Designing a minibinder for an HTH marR-type domain-containing protein

The target is an HTH marR-type domain-containing protein from Alphaproteobacteria.

Target sequence: MARLRQPLTLDEKLCFSLYGASMAVGRTYKPILDRLGLTYPQYLVLSVLWERDGMGIGAIAERLDLEPSTVTPLVKRLEASGFVTRRRNPADERQVTATLTESGRAMSEESACLGTALVSGSGLTMDQLTALNREIRAFRAALAQSMAEMAQDG

Starting binder sequence: STEEEMEAYFDDALDAATNHDEEFELEELMFQRSMQYRGLKRIVEDGGGLSAEELEEITRAMKAESIAEVEAFIEKYAELDAAEAANQ

The predicted pose of the binder on its target:
């Protein structure tokens, strides 16, 4: 009751805390990604391919919640760096798939230190980070569902 | 199409990047704008209540804003590179 009638302090504003946490992760990751020769969006594309190789640009974009117009240039940069190859579908040359090279597959092991950096930098255990991630994913999904319901009613 | 224009513009901007730090920052900007645009696009496509002309106008404005931010970043980075060259 009292909480609903009083403004939240800055430390209580979840929106600000999420924004700051995302930026802090980015600062933690930057020197490691620099050493690996990757950008953060490139790392995310590789992460998708490590789950399922040989994906189409549209499927990668959907998995990352991005427009295909953004993913195509990222895949081209990864190809130039030697981490993926692009192949046109013989049955439909408009469809392009991305397949990991040997170097691209090996990068999954090299990138494991990103998770280690979060553990050491945050002081949280892997179990605590896993639990935090589960709550954030549930929160994001609930907001997305709420927006979808409002769009259908409007 | 606007999607094809966005892709071509991002390709050209990334091809022109001169170092890893420029590429890193540009890709993060593109990533952020792409997520924002996709979120708004879903709201517009699912929401209804707007005419086709209004939807097209909103979409065009969002893409123009994204392009303008990329252009400003490219210009800012070119100024930084020129300043570094002058100091060598």

All structures and binding outcomes described here are computed, and none has been measured.

What does S34K, in the binder's second helix, do to the starting design?

Result: The variant is a far poorer predicted binder. Binder S34 rests against target T70 and hydrogen-bonds to it and to the backbone of target E67. With lysine, the binder cannot be placed reliably, which suggests that a long side chain does not fit here. The start remains the parent sequence, the best design so far, on which the next step builds.

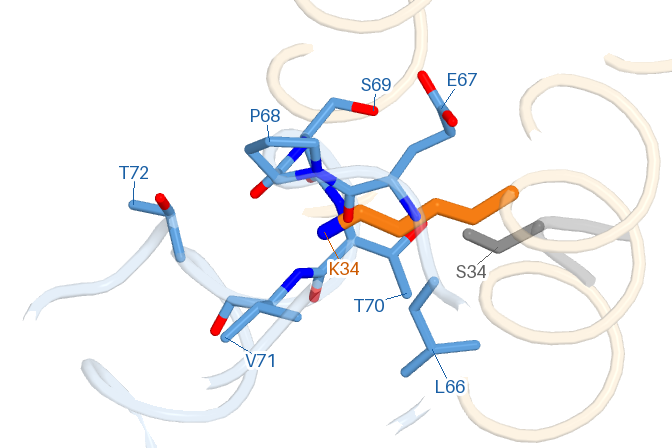
S34K is overlaid on the parent's pose near target E67, S69 and T70, with the old side chain gray, the new one orange and target residues blue. The close-ups each come from a single predicted structure, whose polar contacts are dashed; the text follows the consensus of the predictions, so the two can differ.

How does F31M, a turn earlier in that helix, fare?

Result: It outperforms the parent sequence in silico and is carried forward. Binder F31 lies against target P41, L44 and L66. Methionine keeps these partners and adds target Y40, which binder F24 now touches too. A flexible nonpolar chain may follow this hydrophobic surface better than a rigid ring.

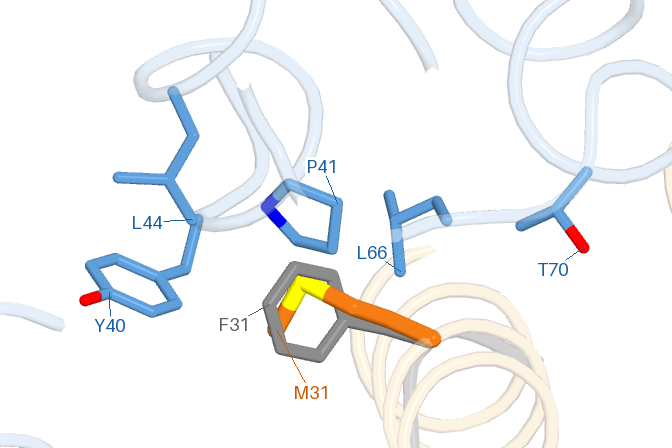
F31M is shown with target Y40, P41, L44 and L66.

What happens when F24K replaces another second-helix ring with lysine?

Result: The predicted effect is negative, so F24 stays. The ring touches target K30, L33, T39 and Y40, whereas lysine retains only K30, and binder H20 no longer leans on target D34. Placing a positive charge beside target K30 is a plausible cause.

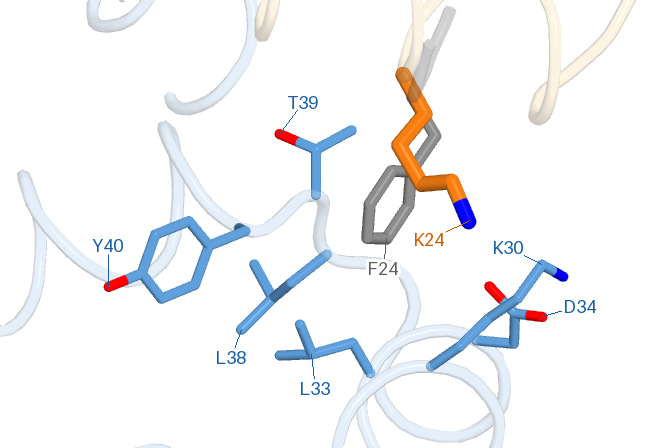
F24K is shown with target K30, L33, T39 and Y40.

What comes of E27M, which removes a charge from the second helix?

Result: Predicted binding is about the same, and the edit is not kept. Binder E27 hydrogen-bonds to target T39 and Q42 and fits against both, along with P41 and L74. Methionine gives up the hydrogen bonds but preserves the packing and reaches target R77, so nonpolar contact may make up for the lost polar bonds.

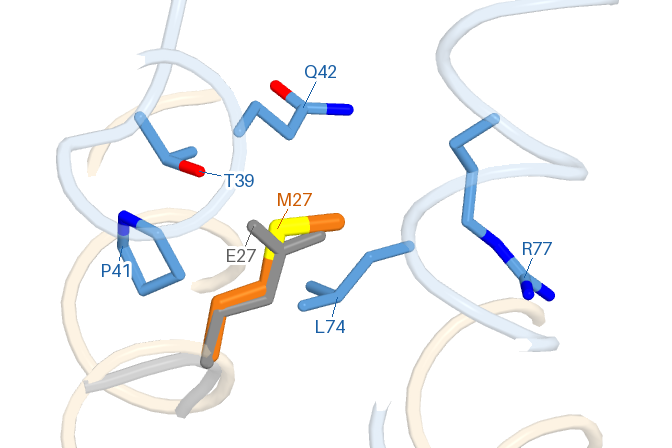
E27M appears among target T39, P41, Q42, L74 and R77.

In the binder's first helix, what is the effect of E7S+L14K?

Result: The pair is strongly disfavored by the calculation and is dropped. In the parent sequence, E7 touches target S69 and T72, and L14 lies against target R77. The variant has no dependable bound structure. Lysine could repel R77 and serine could lose packing, but this step cannot separate the edits.

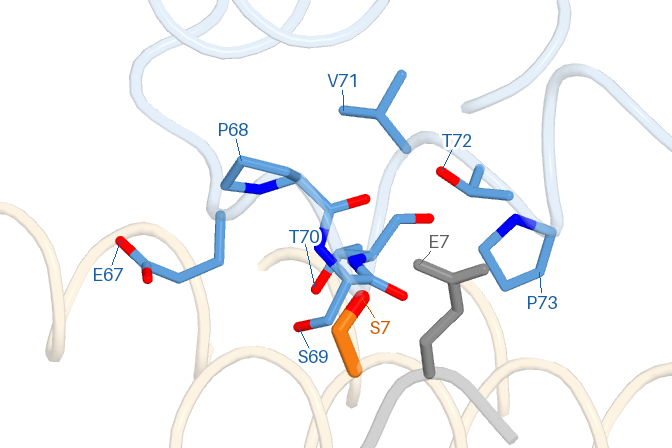
E7S is overlaid on the parent's pose near target S69, T72 and P73.

How does the design respond to F10D, also in the first helix?

Result: It underperforms by a wide margin in silico, and F10 is retained. Binder F10 only grazes target S69, T70 and P73, and aspartate still grazes S69 and P73. Elsewhere, binder E3 loses its hydrogen bonds to target S69, and binder D11 its backbone hydrogen bond to target R77. The ring may help seat the first helix, a role that a small charged group would fill poorly.

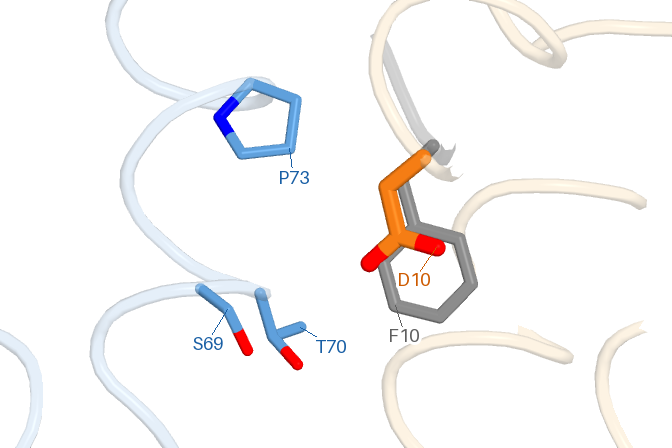
F10D is shown beside target S69, T70 and P73.

What about L14D, one turn further along?

Result: This variant is expected to be a much weaker binder and is set aside. Binder L14 contacts target R77, so an acid might seem a natural partner, yet no reliable complex emerges. Arginine also has a hydrocarbon stem and a flat face, and nonpolar packing against these may matter more here than an opposite charge.

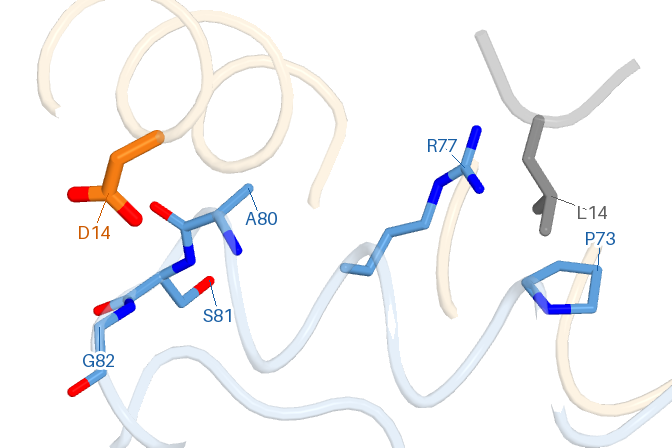
L14D is overlaid on the parent's pose near target P73, R77 and A80.

Back in the second helix, what does S34E do?

Result: The predicted effect is strongly negative, so serine stays. Glutamate still hydrogen-bonds to target T70 and the E67 backbone, but it no longer nestles against T70 and it brings a negative charge close to E67. Binder M35 also loses target L66, and binder D11 loses its bonds to target R77. With both lysine and glutamate disfavored, size is the likely shared problem, perhaps compounded here by repulsion.

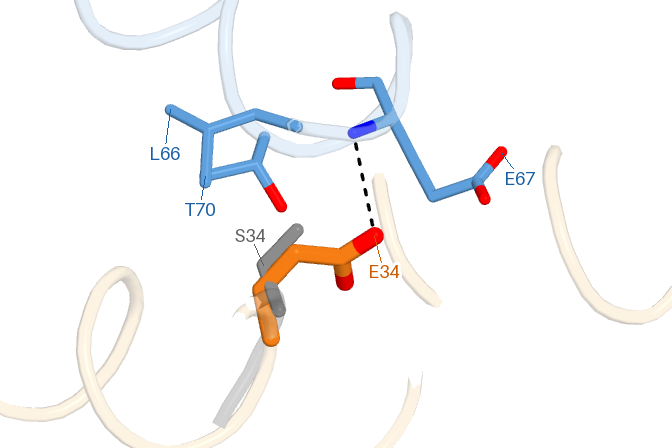
S34E is shown with target L66, E67 and T70.

Where does F24S leave the design?

Result: The calculation finds little difference, and the parent sequence stands. Of the ring's target partners K30, L33, T39 and Y40, serine keeps only T39, while binder H20 gains contact with target T39 and binder M30 with target P73. The ring thus seems dispensable, and the F24K penalty probably comes from lysine itself.

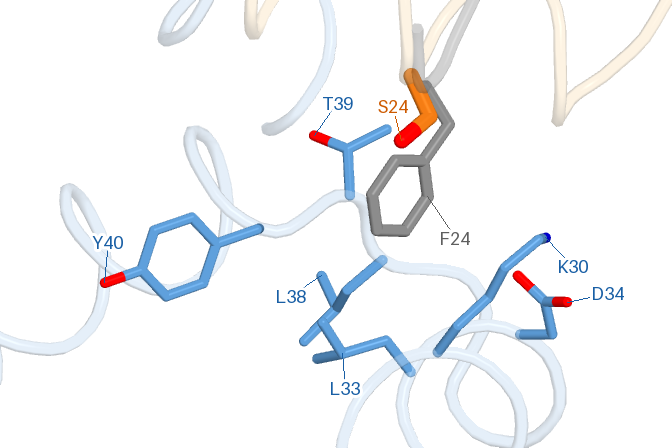
F24S appears with target K30, L33, T39 and Y40.

What follows when E27D shortens the acid by one carbon?

Result: The variant is a poorer predicted binder and is not kept. Aspartate preserves the hydrogen bonds to target T39 and Q42 but stops packing against Q42, and binder D11 loses its bonds to target R77. Since the longer, uncharged methionine is tolerated, reach appears to count for more than charge at this position.

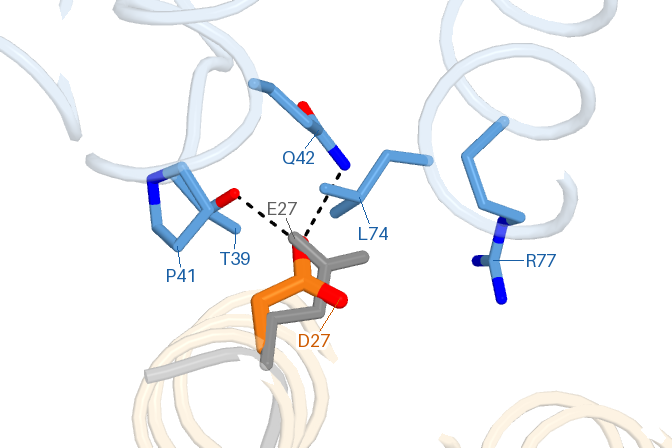
E27D is shown among target T39, P41, Q42 and L74.

How does E23T+F73L, in the binder's second and third helices, compare?

Result: The pair is favored by the calculation, and both edits join the parent sequence. Binder E23 only brushes target T39, Q42 and R77, and threonine brushes T39 and Q42. Binder position 73 has no lasting target contact with either side chain. Elsewhere, binder E7 gains target P73, while binder E3 loses a hydrogen bond to the target S69 backbone. These shifts do not explain the gain, and neither edit can be credited alone.

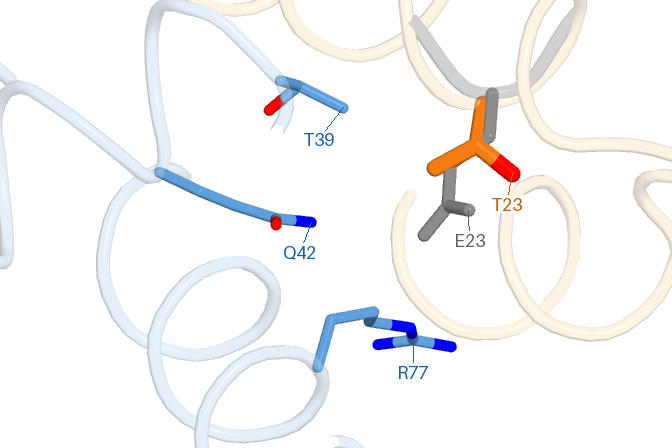
E23T is shown near target T39, Q42 and R77.

What does the second-helix edit E28L bring?

Result: Its predicted effect is neutral, and E28 remains. Glutamate and leucine both rest against target P41, so this contact appears indifferent to whether the side chain is acidic or nonpolar.

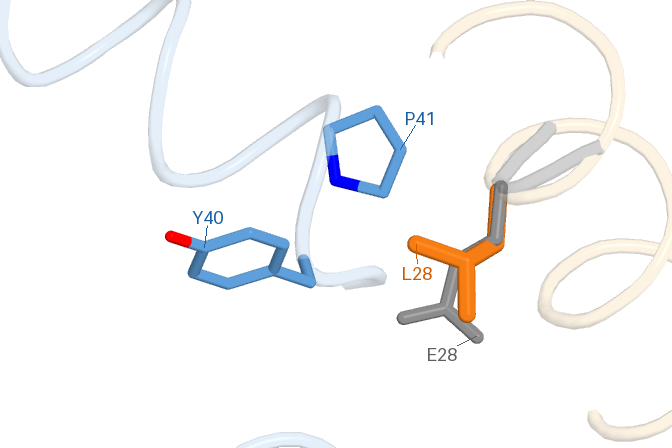
E28L is shown beside target Y40 and P41.

And what does E7I bring to the first helix?

Result: The variant is expected to be a stronger binder and becomes the parent sequence. Binder E7 touches target S69, T72 and P73, while isoleucine touches only S69. Along the same helix, however, E3 now meets target E67, D11 meets target P73, and D15 forms a salt bridge with target K76. Contacts from binder S34 to target L66 and binder I43 to target M147 are lost. A compact nonpolar residue may let the first helix settle more favorably as a whole.

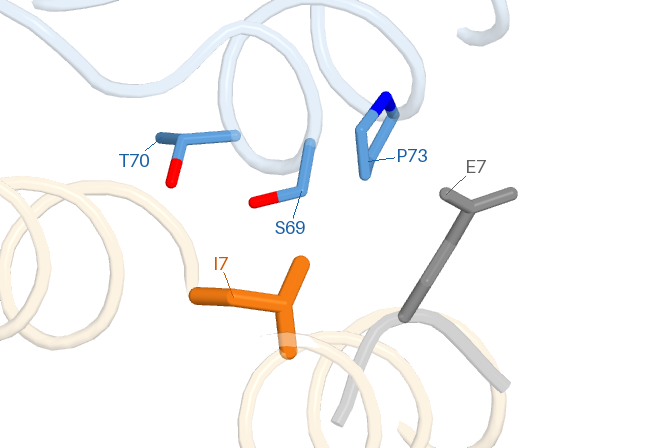
E7I is shown near target S69, T70 and P73, with the old binder overlaid on the new pose.

What is the outcome of S34R in this parent sequence?

Result: It underperforms heavily in silico and is discarded. Serine hydrogen-bonds to target T70 and the E67 backbone, whereas the arginine variant has no trustworthy placement. This again suggests too little room for a long side chain.

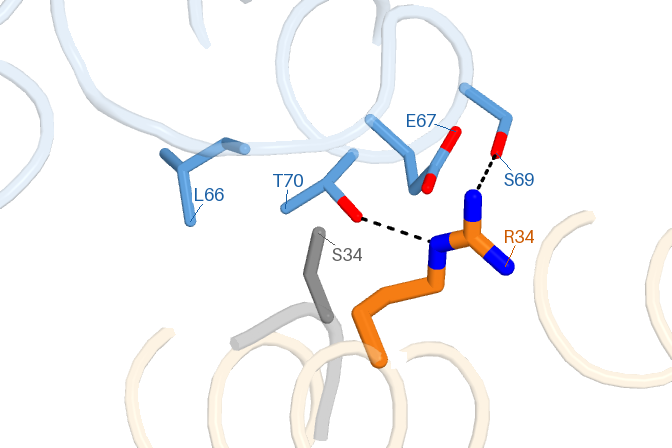
S34R is shown with target L66, E67, S69 and T70.

How does arginine fare in the first helix, as I7R?

Result: It makes a far poorer predicted binder, so isoleucine stays. Arginine still touches target S69, but binder E3 loses its packing against target E67, and binder D11 loses target P73 and its backbone hydrogen bond to target R77. A long, positive side chain may unsettle the helix even while its own contact survives.

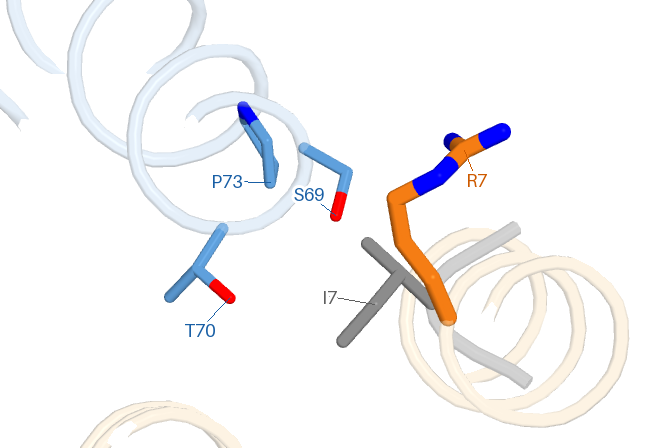
I7R appears beside target S69, T70 and P73.

What happens when R38K swaps one positive residue for another in the second helix?

Result: The variant performs about equally in silico, and R38 is retained. Arginine forms salt bridges with target E62, D65 and E67 and lies against D65 and L66. Lysine keeps the E67 bridge and the D65 packing, and adds a hydrogen bond to the target L66 backbone. Either positive side chain seems to suit this acidic patch.

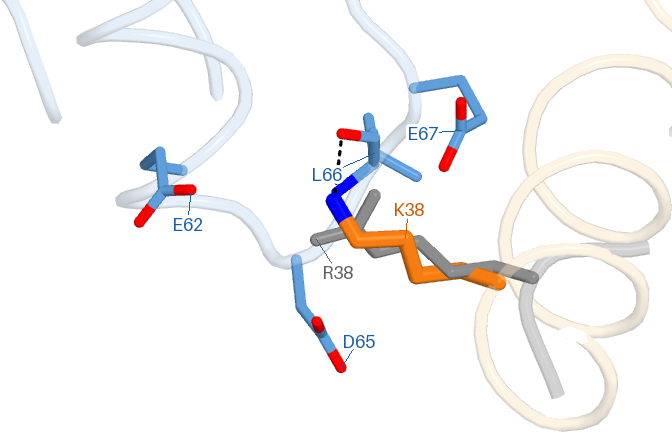
R38K is shown with target E62, D65, L66 and E67.

What does the second-helix pair D21H+S34L do?

Result: The calculation strongly disfavors it, and neither edit is kept. Binder D21 forms a salt bridge with target K30 while sitting near the like charge of target D34, and binder S34 bonds to target T70 and the E67 backbone. The variant's position on the target is too uncertain to read new contacts. Leucine's bulk would fit the pattern at binder position 34, but D21H may contribute as well.

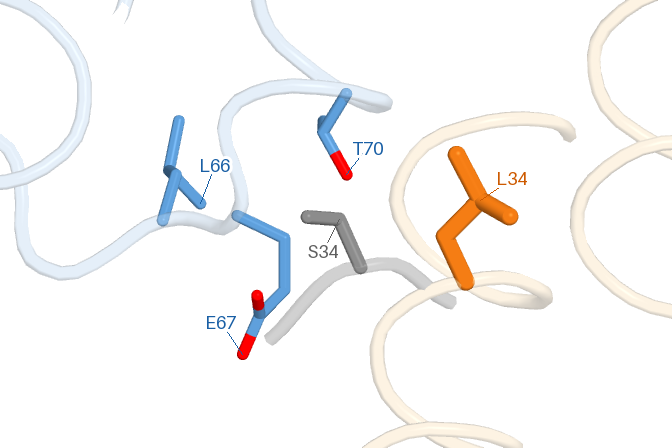
S34L is shown with target L66, E67 and T70.

The best design overall carries E7I+E23T+F31M+F73L. It is a far better predicted binder than the start, and its interface is modelled with confidence.

Final binder sequence: STEEEMIAYFDDALDAATNHDETFELEELMMQRSMQYRGLKRIVEDGGGLSAEELEEITRAMKAESIAEVEALIEKYAELDAAEAANQ

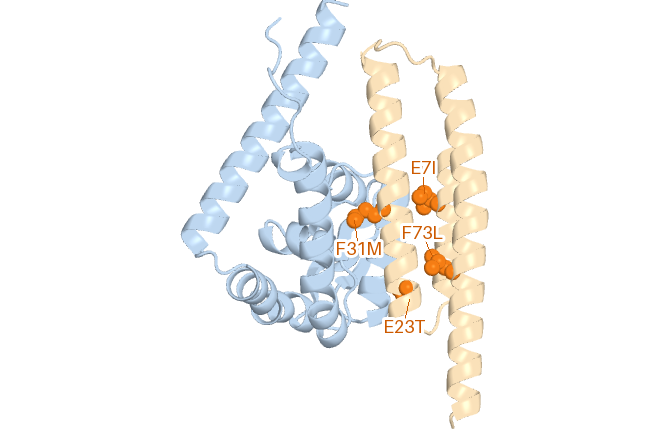
The whole final complex is shown with the target pale blue, the binder pale orange and the side chains of E7I+E23T+F31M+F73L as orange spheres.

The predictions favor a binder whose second helix carries most of the interface. They prefer flexible, nonpolar methionine to phenylalanine at position 31, against target Y40, P41, L44 and L66, and a small serine at 34, bonded to target T70 and the E67 backbone. Position 27 does well with the reach of glutamate or methionine toward target T39, Q42 and L74. Arginine or lysine at 38 suits the acidic target patch around D65 and E67, where binder K41 and R42 also form salt bridges. Position 24 accepts phenylalanine or serine, and 28 accepts glutamate or leucine. Binder T23 and L73 are supported only as a pair.

On the first helix, the predictions favor nonpolar I7, F10 and L14 along the target stretch from S69 to R77, with binder D11 and D15 pairing with target K76 and R77. They argue against long side chains at binder position 34, arginine at 7, aspartate at 10, 14 or 27, and lysine at 24.